# Side-chain replacements in an antibody Fv against a YlbF family regulator

The target was a YlbF family regulator from Bacillus.

Target sequence: MKALLEQGPALETIIRGSREYQLLRKLAAEINADPAARQLIEDFRSIHHLLQEKQIRGENLSPADIQKLQVLESGLMQNPKTASYLQAEEQIFQAIQELNMMLARPMDEIYSGV

Starting Fv, with heavy (HC) and light (LC) chains each numbered sequentially: VH: QVQLQESGPGLVKPSETLSLTCTVSGFFNPYHSIHWVRQAPGKGLEWLGVIIPYGYTAYNTPFTSRLTISVDTSKNQFSLKLSSVTAADTAVYYCARSFFTGIGHWGQGTLVTVSS VL: EIVLTQSPDFQSVTPKEKVTITCRASQSVNKNLHWYQQKPDQSPKLLIKHANQLASGIPSRFSGSGSGTDFTLTINSLEAEDAATYYCQQYNNYPVTFGQGTKLEIK

The two are predicted to dock like this:
């Protein structure tokens, strides 16, 4: 397994050099400098924190919580900076997940064995 | 590349529970939501409900007493159960993924017929 | 619940023509409105997101406009492959709702 872990730094370098990562860094700086965009991201993080806390406590969402999430998601997509940021973030996480699925394939074959 | 596949029995008897599974292969983002939408033959699209991040659900008002949407995270499988079905529940059932506001990836759909 | 009313219900059109489909919401949905195309025996396909943003892979002859309660889908220079049923969909409020659909046929 040591040889597998030794490939990690090369993969990290590829991510850091990607167009998507470079765009994320640029947009993060632009969002932090834009009070309206920063507020949208902060509110989005807050609602997700609330959802996670309620899930841990076994609580249901109120209709107001659900409506607030919809309004925030719409606002994120209407703001060009936050929309582009989330799109670039998704592209990176998609690539990482596909890599994780490839790496898991040998174990999945064992578990699905007859 | 995300693919969604609906599966389940094509025929359900009246008064029984319609049970469908949506298997999501490829990319899975925990911020995505899975919607269920149906279409009666020759009719328009009807939104049934959604499962959003952290397992929370929202249902269309006529279905709040009969509909359950759930997830098995170990299998990336989403389930729909609709109880006490009638012939009016005959439709093609779709599962679909949204990223925030866009339902962009739809399954192929599965026809469920409710008949004696 | 927000009711979406499309117009027309049905239109028979000649290739190369400009086609306009409207969607009227019973209350404001801001720009939280999508347009879908559905061909016979196929799943719906996202055309326009957020009232006026062209979805990935969609030809530039499709465009959307509007905000609030009045929205328009335009097909500039219709092609034979555009024969389909078109739906508007709002996501401003749960429940999510669809328009009744507009069927386009080629003459």
């Amino acid at each position: 397994m040591k040889a597998l872990l030794e490939q990690g730094p090369a993969l990290e370098t590829i991510i850091r050099g990607s167009r998507e990562y470079q765009l994320l860094r640029k947009l993060a700086a632009e969002i932090n400098a834009d009070p309206a965009a920063r507020q949208l991201i902060e509110d989005f993080r807050s609602i997700h924190h609330l959802l996670q806390e309620k899930q841990i406590r076994g609580e249901n969402l109120s209709p107001a919580d659900i409506q607030k999430l919809q309004v925030l998601e719409s606002g994120l997509m209407q703001n060009p900076k936050t929309a582009s940021y989330l799109q670039a973030e998704e592209q990176i996480f998609q690539a990482i997940q596909e890599l994780n699925m490839m790496l898991a394939r040998p174990m999945d074959e064992i578990y699905s064995g007859v | 590349q995300v693919q969604l596949q609906e599966s389940g029995p094509g025929l359900v008897k009246p008064s029984e529970t319609l049970s469908l599974t949506c298997t999501v292969s490829g990319f899975f983002n925990p911020y995505h939501s899975i919607h269920w939408v149906r279409q009666a033959p020759g009719k328009g699209l009807e939104w049934l409900g959604v499962i959003i991040p952290y397992g929370y659900t929202a249902y269309n008002t006529p279905f709040t007493s009969r509909l359950t949407i759930s997830v098995d995270t170990s299998k990336n499988q989403f389930s729909l159960k609709l109880s006490s079905v009638t012939a009016a529940d005959t439709a093609v059932y779709y599962c679909a993924r949204s990223f925030f506001t866009g339902i962009g990836h739809w399954g192929q759909g599965t026809l469920v017929t409710v008949s004696s | 619940e927000i009711v979406l009313t499309q117009s027309p219900d049905f239109q028979s059109v000649t290739p190369k023509e400009k086609v306009t489909i409207t969607c009227r919401a019973s209350q404001s949905v801001n720009k939280n409105l999508h347009w879908y195309q559905q061909k016979p025996d196929q799943s719906p396909k996202l055309l326009i997101k957020h009232a006026n943003q062209l979805a990935s892979g969609i030809p530039s002859r499709f465009s959307g406009s509007g905000s609030g309660t009045d929205f328009t889908l335009t097909i500039n220079s219709l092609e034979a492959e555009d024969a389909a049923t078109y739906y508007c969909q709002q996501y401003n409020n749960y429940p999510v709702t669809f328009g009744q659909g507009t069927k386009l046929e080629i003459k």

All structures and outcomes here came from computer prediction, not from an assay.

## HC CDR2 and the other HC loops

The first variant combined HC Gly26 to Leu with HC Tyr54 to Thr, which probably impaired binding greatly, according to the prediction. In the starting design, HC Gly26 grazed target Gln97 and Met101, while HC Tyr54 lay against target His48, Leu51, Gln52 and Gln55, its backbone hydrogen-bonded to Gln55. The variant could not be placed reliably on the target. Losing the broad ring was a plausible cause, but the two replacements could not be separated. The starting design remained the incumbent, the best so far.

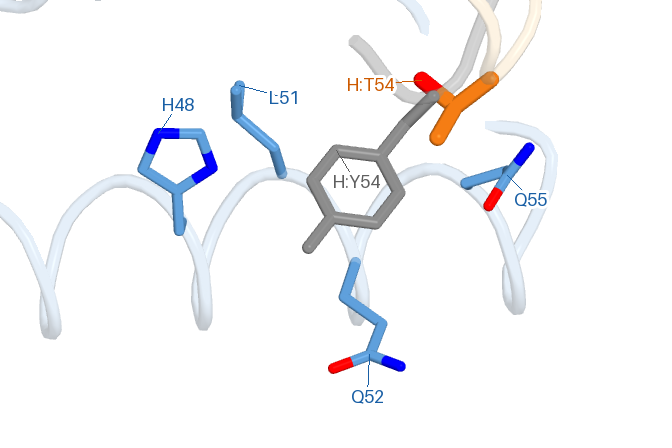
HC Tyr54 (gray) to Thr (orange), laid onto the earlier design's pose, with target His48, Leu51, Gln52 and Gln55 in blue. Here and below, any dashes link polar atoms that lie close in one sampled model; a bond that most other predictions lack is treated as absent in the text.

If HC Tyr54 to Phe and HC Phe100 to Leu were both made, the incumbent was expected to be roughly matched as a binder. HC Phe54 kept all of tyrosine's contacts, suggesting that the hydroxyl was dispensable. HC Leu100 still met target Leu76, Met77 and Leu86, but no longer Phe44 or Glu73, a loss that carried no evident cost in this pairing. Neither replacement was kept.

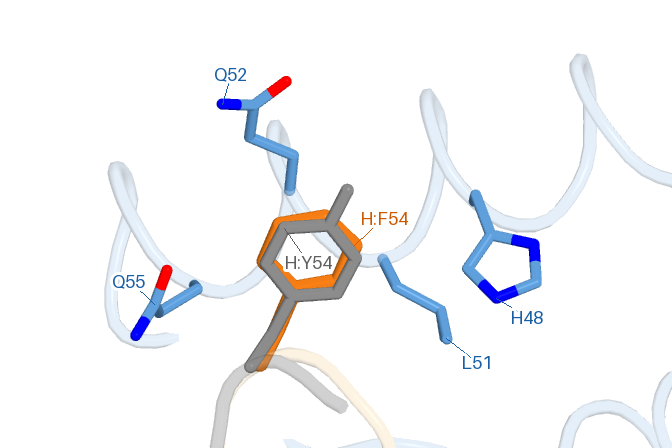
HC Tyr54 to Phe, with target His48, Leu51, Gln52 and Gln55.

Modeled next was HC Phe27 to Tyr, which appeared to leave binding essentially unaffected. Both rings rested against target Glu90, Phe93, Gln94 and Gln97. The added hydroxyl gained no hydrogen bond to the target, which may explain the tie. HC Phe27 stayed.

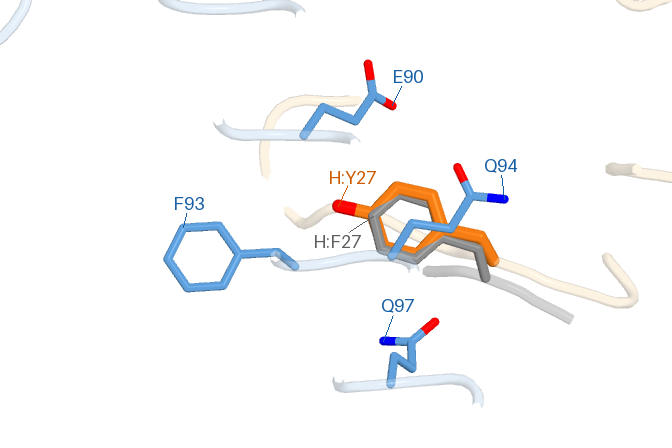
HC Phe27 to Tyr, with target Glu90, Phe93, Gln94 and Gln97.

For HC Tyr54 to Asn, the predicted outcome was a loss of affinity. No dependable pose emerged, so asparagine's contacts were unknown. This time the position had changed alone, supporting the inference that a small polar side chain could not replace a ring spanning the target helix from His48 to Gln55. The incumbent stood.

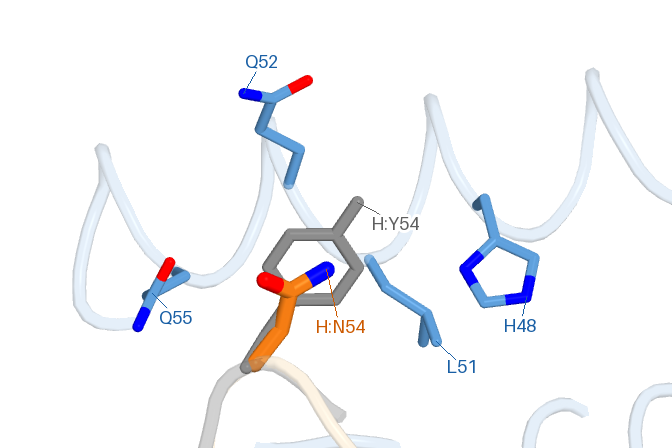
HC Tyr54 to Asn, laid onto the earlier design's pose, with target His48, Leu51, Gln52 and Gln55.

With HC Tyr56 to Phe and LC His50 to Leu, computed binding came out stronger than the incumbent's. HC Phe56 stayed against target Leu51, Lys54, Gln55 and Leu61, giving up tyrosine's contact with Asn60 and its hydrogen bonds to the backbone of Gln55 and Glu59. LC His50 had leaned on target Gln78, whereas leucine met target Met77. Nearby, LC Asn32 lost its hydrogen bond to target Ser74.

Interface hydrogen bonds must repay the cost of pulling polar groups out of water, so trading them for nonpolar contact may have helped, though neither replacement could be credited alone. Both were carried forward.

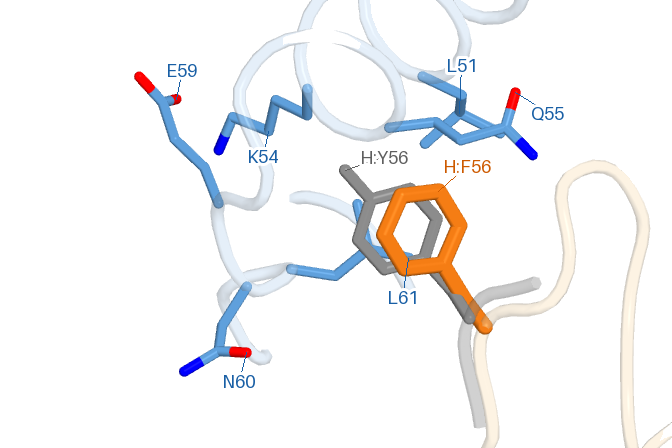
HC Tyr56 to Phe, with target Leu51, Lys54, Gln55, Glu59, Asn60 and Leu61.

## HC CDR1 and the LC loops

HC Pro30 to Arg probably improved binding, as modeled. Proline had made no consistent contact, and arginine only brushed target His48, while the backbone of HC Phe28 lost its hydrogen bond to target Gln97. These contacts did not explain the gain, although removing proline's backbone constraint might have let the loop settle differently. This variant became the incumbent.

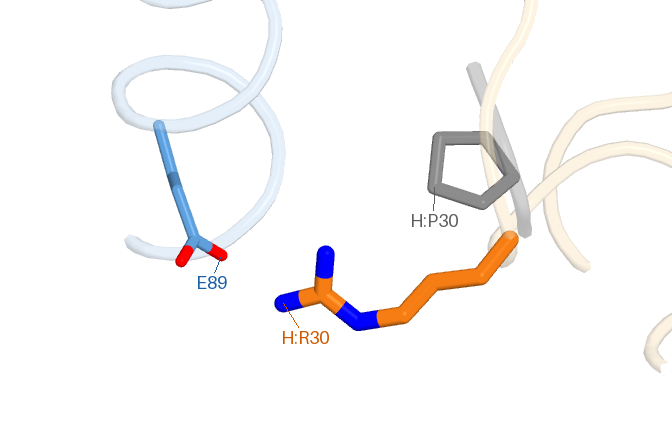
HC Pro30 to Arg, with target Glu89.

If LC Leu50 to Thr went ahead, the incumbent was predicted to remain the better binder. Leucine had rested on target Met77, but the shorter, more polar threonine found no lasting contact. The backbone bond from HC Phe28 to target Gln97 returned without making up the difference. Nonpolar contact with the methionine therefore seemed useful, and LC Leu50 was retained.

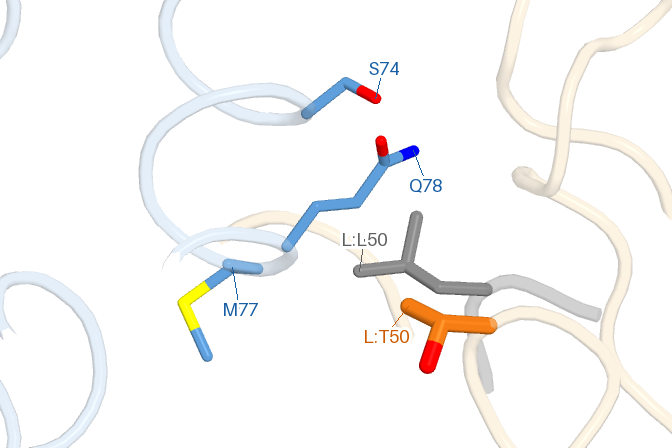
LC Leu50 to Thr, with target Ser74, Met77 and Gln78.

When LC Asn32 to Tyr was modeled, it appeared to impair binding severely. Asparagine had only skimmed target Ser74, while tyrosine pressed against it, so lost contact was not the explanation. A bulky ring may simply have fitted poorly beside this small polar residue. The replacement was dropped.

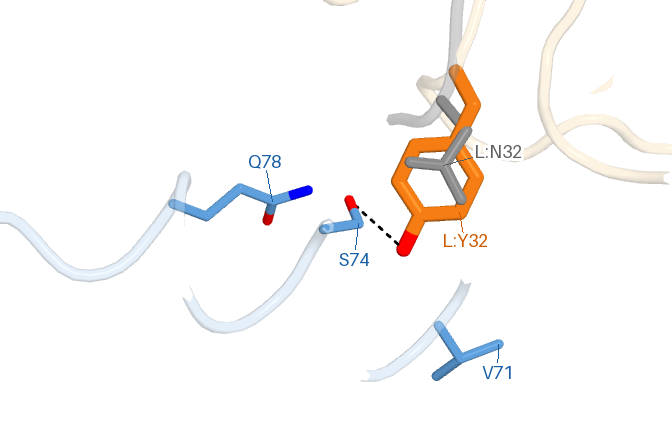
LC Asn32 to Tyr, with target Val71, Ser74 and Gln78.

## The HC loops along the target helices

For HC Phe28 to Tyr together with HC Thr101 to Ile, the prediction was a gain of affinity. HC Phe28 had scarcely reached target Gln97, but tyrosine lay across target Phe93, Gln94 and Gln97. HC Ile101 settled on target Met77, a good nonpolar partner, where threonine had made only glancing contact with Glu73, Ser74 and Met77.

Contacts shifted along HC CDR1 as well. HC Phe27 left target Glu90, Phe93 and Gln94 and gained a backbone hydrogen bond to Gln97. The backbone of HC Gly26 bonded to target Glu98, and HC Tyr31 met target Glu90. The gain could have come from this rearrangement, from the isoleucine or from both. Both replacements entered the incumbent.

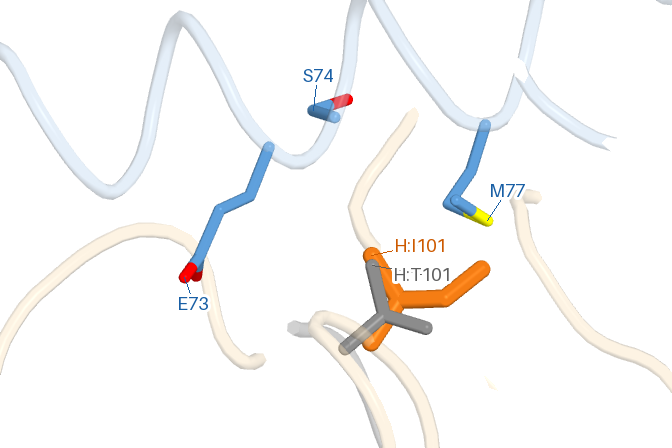
HC Thr101 to Ile, with target Glu73, Ser74 and Met77.

With HC Gly26 to Lys and HC Arg30 to His, predicted binding came out about equal to the incumbent's. Lysine exchanged glycine's backbone hydrogen bond to target Glu98 for a salt bridge with the same residue, and also touched target Gln94. Histidine, like arginine, merely grazed target His48. Salt bridges exposed to water often add little, which may have applied here. Neither replacement was adopted.

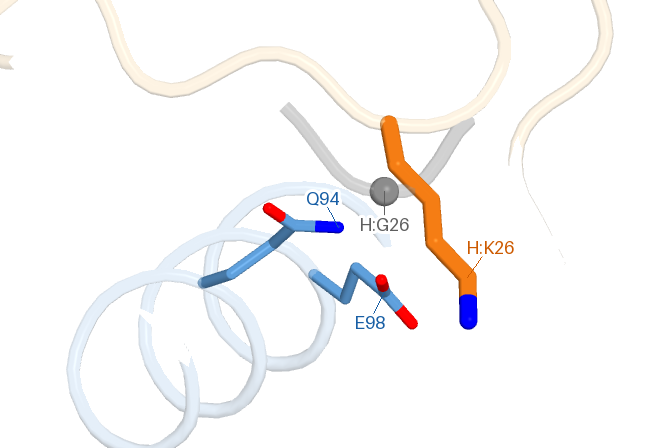
HC Gly26 to Lys, with target Gln94 and Glu98.

HC Tyr54 to Val probably weakened binding a great deal, going by the prediction. Valine preserved the backbone hydrogen bond to target Gln55 but packed only against Leu51, losing the ring's packing with His48, Gln52 and Gln55. Farther away, HC Tyr28 lost target Gln94, and the framework residue HC Asn76 lost target Met101. Being hydrophobic was apparently not enough without the reach of a ring. HC Tyr54 stayed.

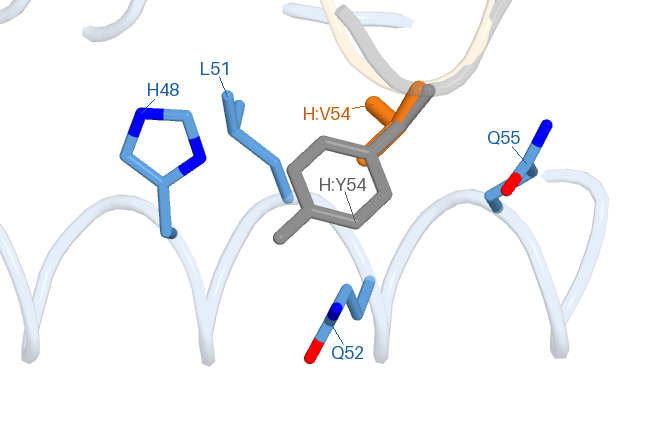
HC Tyr54 to Val, with target His48, Leu51, Gln52 and Gln55.

If HC Phe56 to Tyr was combined with HC Phe100 to Leu, the incumbent was expected to be the better binder. HC Tyr56 hydrogen-bonded to the backbone of target Leu51 and Gln55 and touched Asn60, but no longer packed against Lys54 or Gln55. HC Leu100 kept target Phe44, Glu73 and Met77 while losing Leu86, and HC Ile101 gained target Glu73.

The same leucine had been tolerated earlier, casting some suspicion on the tyrosine, but the different background left the blame uncertain. The incumbent kept both phenylalanines.

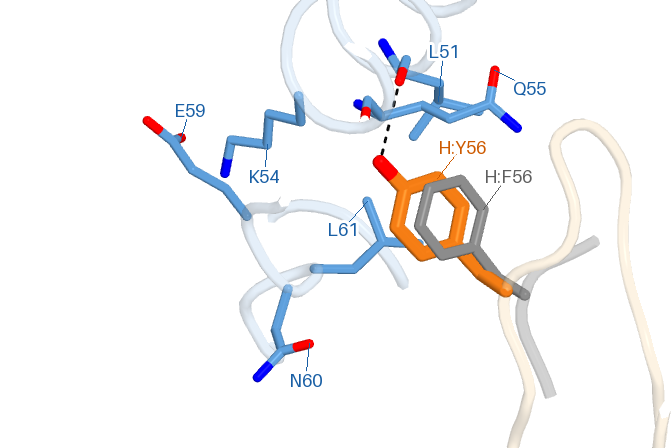
HC Phe56 to Tyr, with target Leu51, Lys54, Gln55, Glu59, Asn60 and Leu61.

The next modeled variant carried HC His32 to Glu and HC Phe100 to Met, and it appeared to bind less well. Methionine preserved the ring's contacts with target Phe44, Glu73, Met77 and Leu86. HC His32 had hydrogen-bonded to target Glu90, whereas glutamate put a second negative charge beside it and bonded to target Gln94 instead. HC Arg97 lost its salt bridge to target Glu90 and its hydrogen bond to Gln94, and HC Tyr31 traded target Glu90 for His48.

Charge repulsion was the likelier cause, though the methionine could have contributed. Neither replacement was kept.

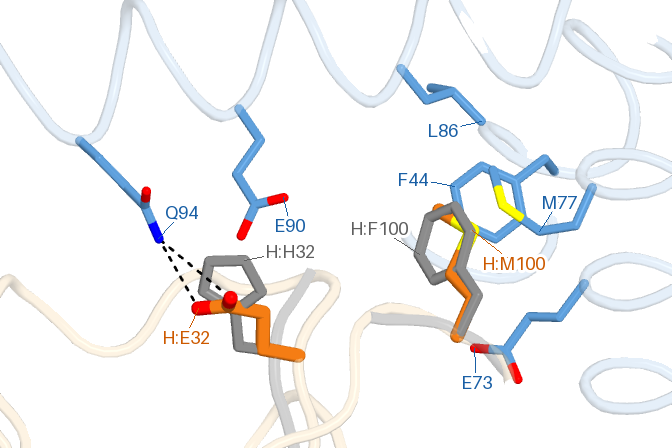
HC Phe100 to Met and HC His32 to Glu, with target Phe44, Glu73, Met77, Leu86, Glu90 and Gln94.

For HC Tyr28 to Phe with LC Leu50 to His, the predicted outcome was a large loss of affinity. Tyrosine's packing against target Phe93, Gln94 and Gln97 dwindled to a faint touch on Gln94. Leucine had covered target Met77 and Gln78, but histidine only skimmed Ser74 and Gln78. HC Gly26 lost its bond to target Glu98, and HC Tyr31 gained target His48 while losing its contact with Leu86 and hydrogen bond to Glu89. Two separate patches seemed to have loosened, each with an unknown share of the cost. The incumbent was unchanged.

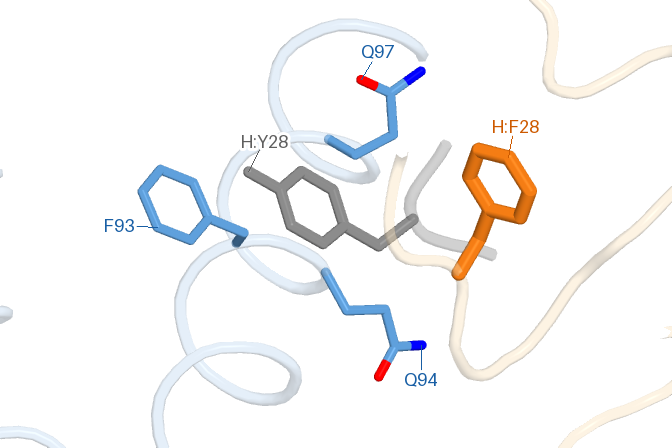
HC Tyr28 to Phe, with target Phe93, Gln94 and Gln97.

## HC CDR2 beside target Leu51 and Leu61

With HC Ile52 to Tyr and HC Phe56 to Leu, computed binding came out far weaker than the incumbent's. HC Tyr52 pressed on target Leu61 and Leu69, which isoleucine had hardly reached. HC Leu56 kept target Leu51 and Leu61 but lost Lys54 and Gln55. HC Ala58 gained target Ile66, and the backbone of LC Asn92 bonded to target Gln67.

Meanwhile HC Gly26, Asn76 and Arg97 lost their respective contacts with target Glu98, Met101 and Gln94. The Fv may have shifted toward one patch at the expense of another, and either replacement could have been responsible. Both were discarded.

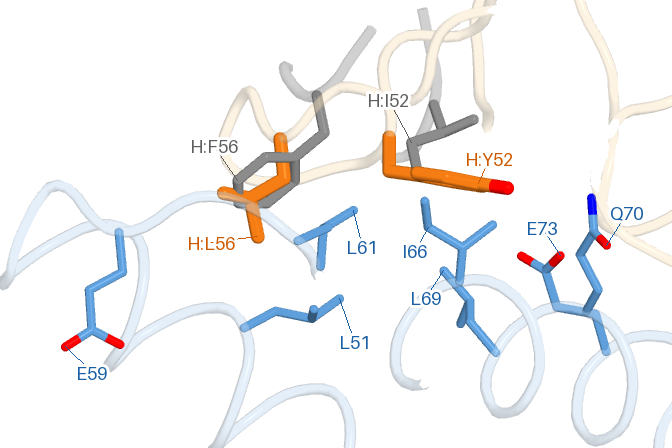
HC Phe56 to Leu and HC Ile52 to Tyr, with target Leu51, Glu59, Leu61, Ile66, Leu69, Gln70 and Glu73.

HC Tyr54 to Ile probably impaired binding sharply, as computed. Isoleucine touched target Leu51 and Gln52 and kept the backbone bond to Gln55, but lacked tyrosine's packing against His48 and Gln55. HC Gly26, Tyr31 and Asn76 also lost their respective contacts with target Glu98, Glu90 and Met101. As with valine, a branched aliphatic side chain seemed a poor substitute for a flat ring, and the incumbent stood.

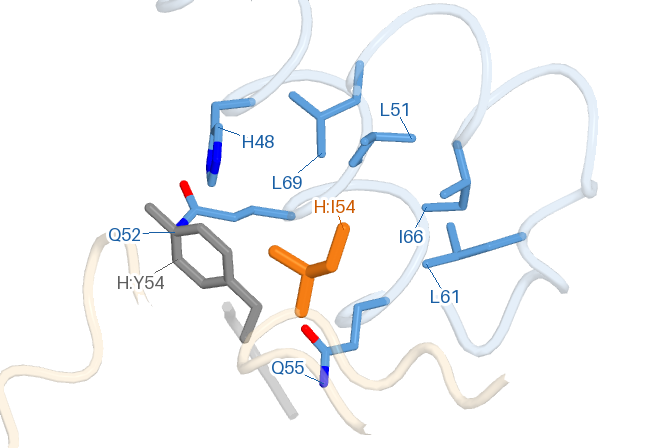
HC Tyr54 to Ile, with target His48, Leu51, Gln52, Gln55, Leu61, Ile66 and Leu69.

## The whole interface

The best design carried HC Phe28 to Tyr, HC Pro30 to Arg, HC Tyr56 to Phe, HC Thr101 to Ile and LC His50 to Leu. It was predicted to bind far better than the starting design, with a confidently modeled interface.

Final sequence: VH: QVQLQESGPGLVKPSETLSLTCTVSGFYNRYHSIHWVRQAPGKGLEWLGVIIPYGFTAYNTPFTSRLTISVDTSKNQFSLKLSSVTAADTAVYYCARSFFIGIGHWGQGTLVTVSS VL: EIVLTQSPDFQSVTPKEKVTITCRASQSVNKNLHWYQQKPDQSPKLLIKLANQLASGIPSRFSGSGSGTDFTLTINSLEAEDAATYYCQQYNNYPVTFGQGTKLEIK

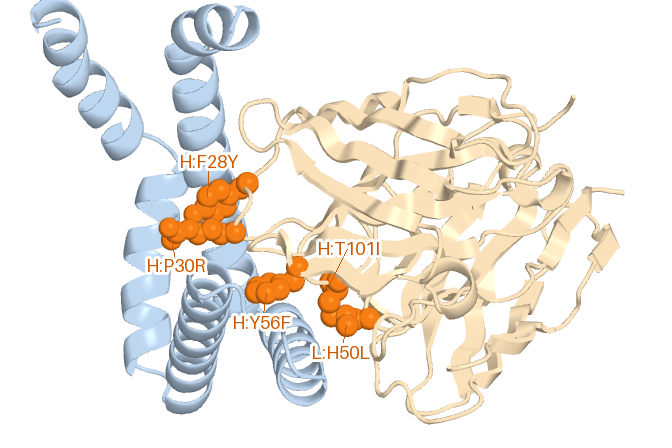
The final complex, with the target pale blue, the binder pale orange and side chains differing from the start as orange spheres.

The predictions most clearly favored an aromatic ring at HC 54, against the target helix from His48 to Gln55. They also favored nonpolar leucine at LC 50, which joined HC Phe99, Phe100 and Ile101 around target Met77, and arginine over proline at HC 30. Support for HC Phe56 beside target Leu51 and Leu61, HC Tyr28 across target Phe93, Gln94 and Gln97, and HC Ile101 came only from paired replacements. Target Glu90 appeared to suit a hydrogen-bonding partner and a positive charge, supplied by HC His32 and Arg97.

The predictions disfavored small polar or branched aliphatic side chains at HC 54, threonine at LC 50 and tyrosine at LC 32. Less directly, they argued against a negative charge at HC 32 and against pairing HC Tyr52 with HC Leu56. Overall, they favored well-placed rings and nonpolar packing across the target's helices, while an extra hydrogen bond or salt bridge was no guarantee of improvement.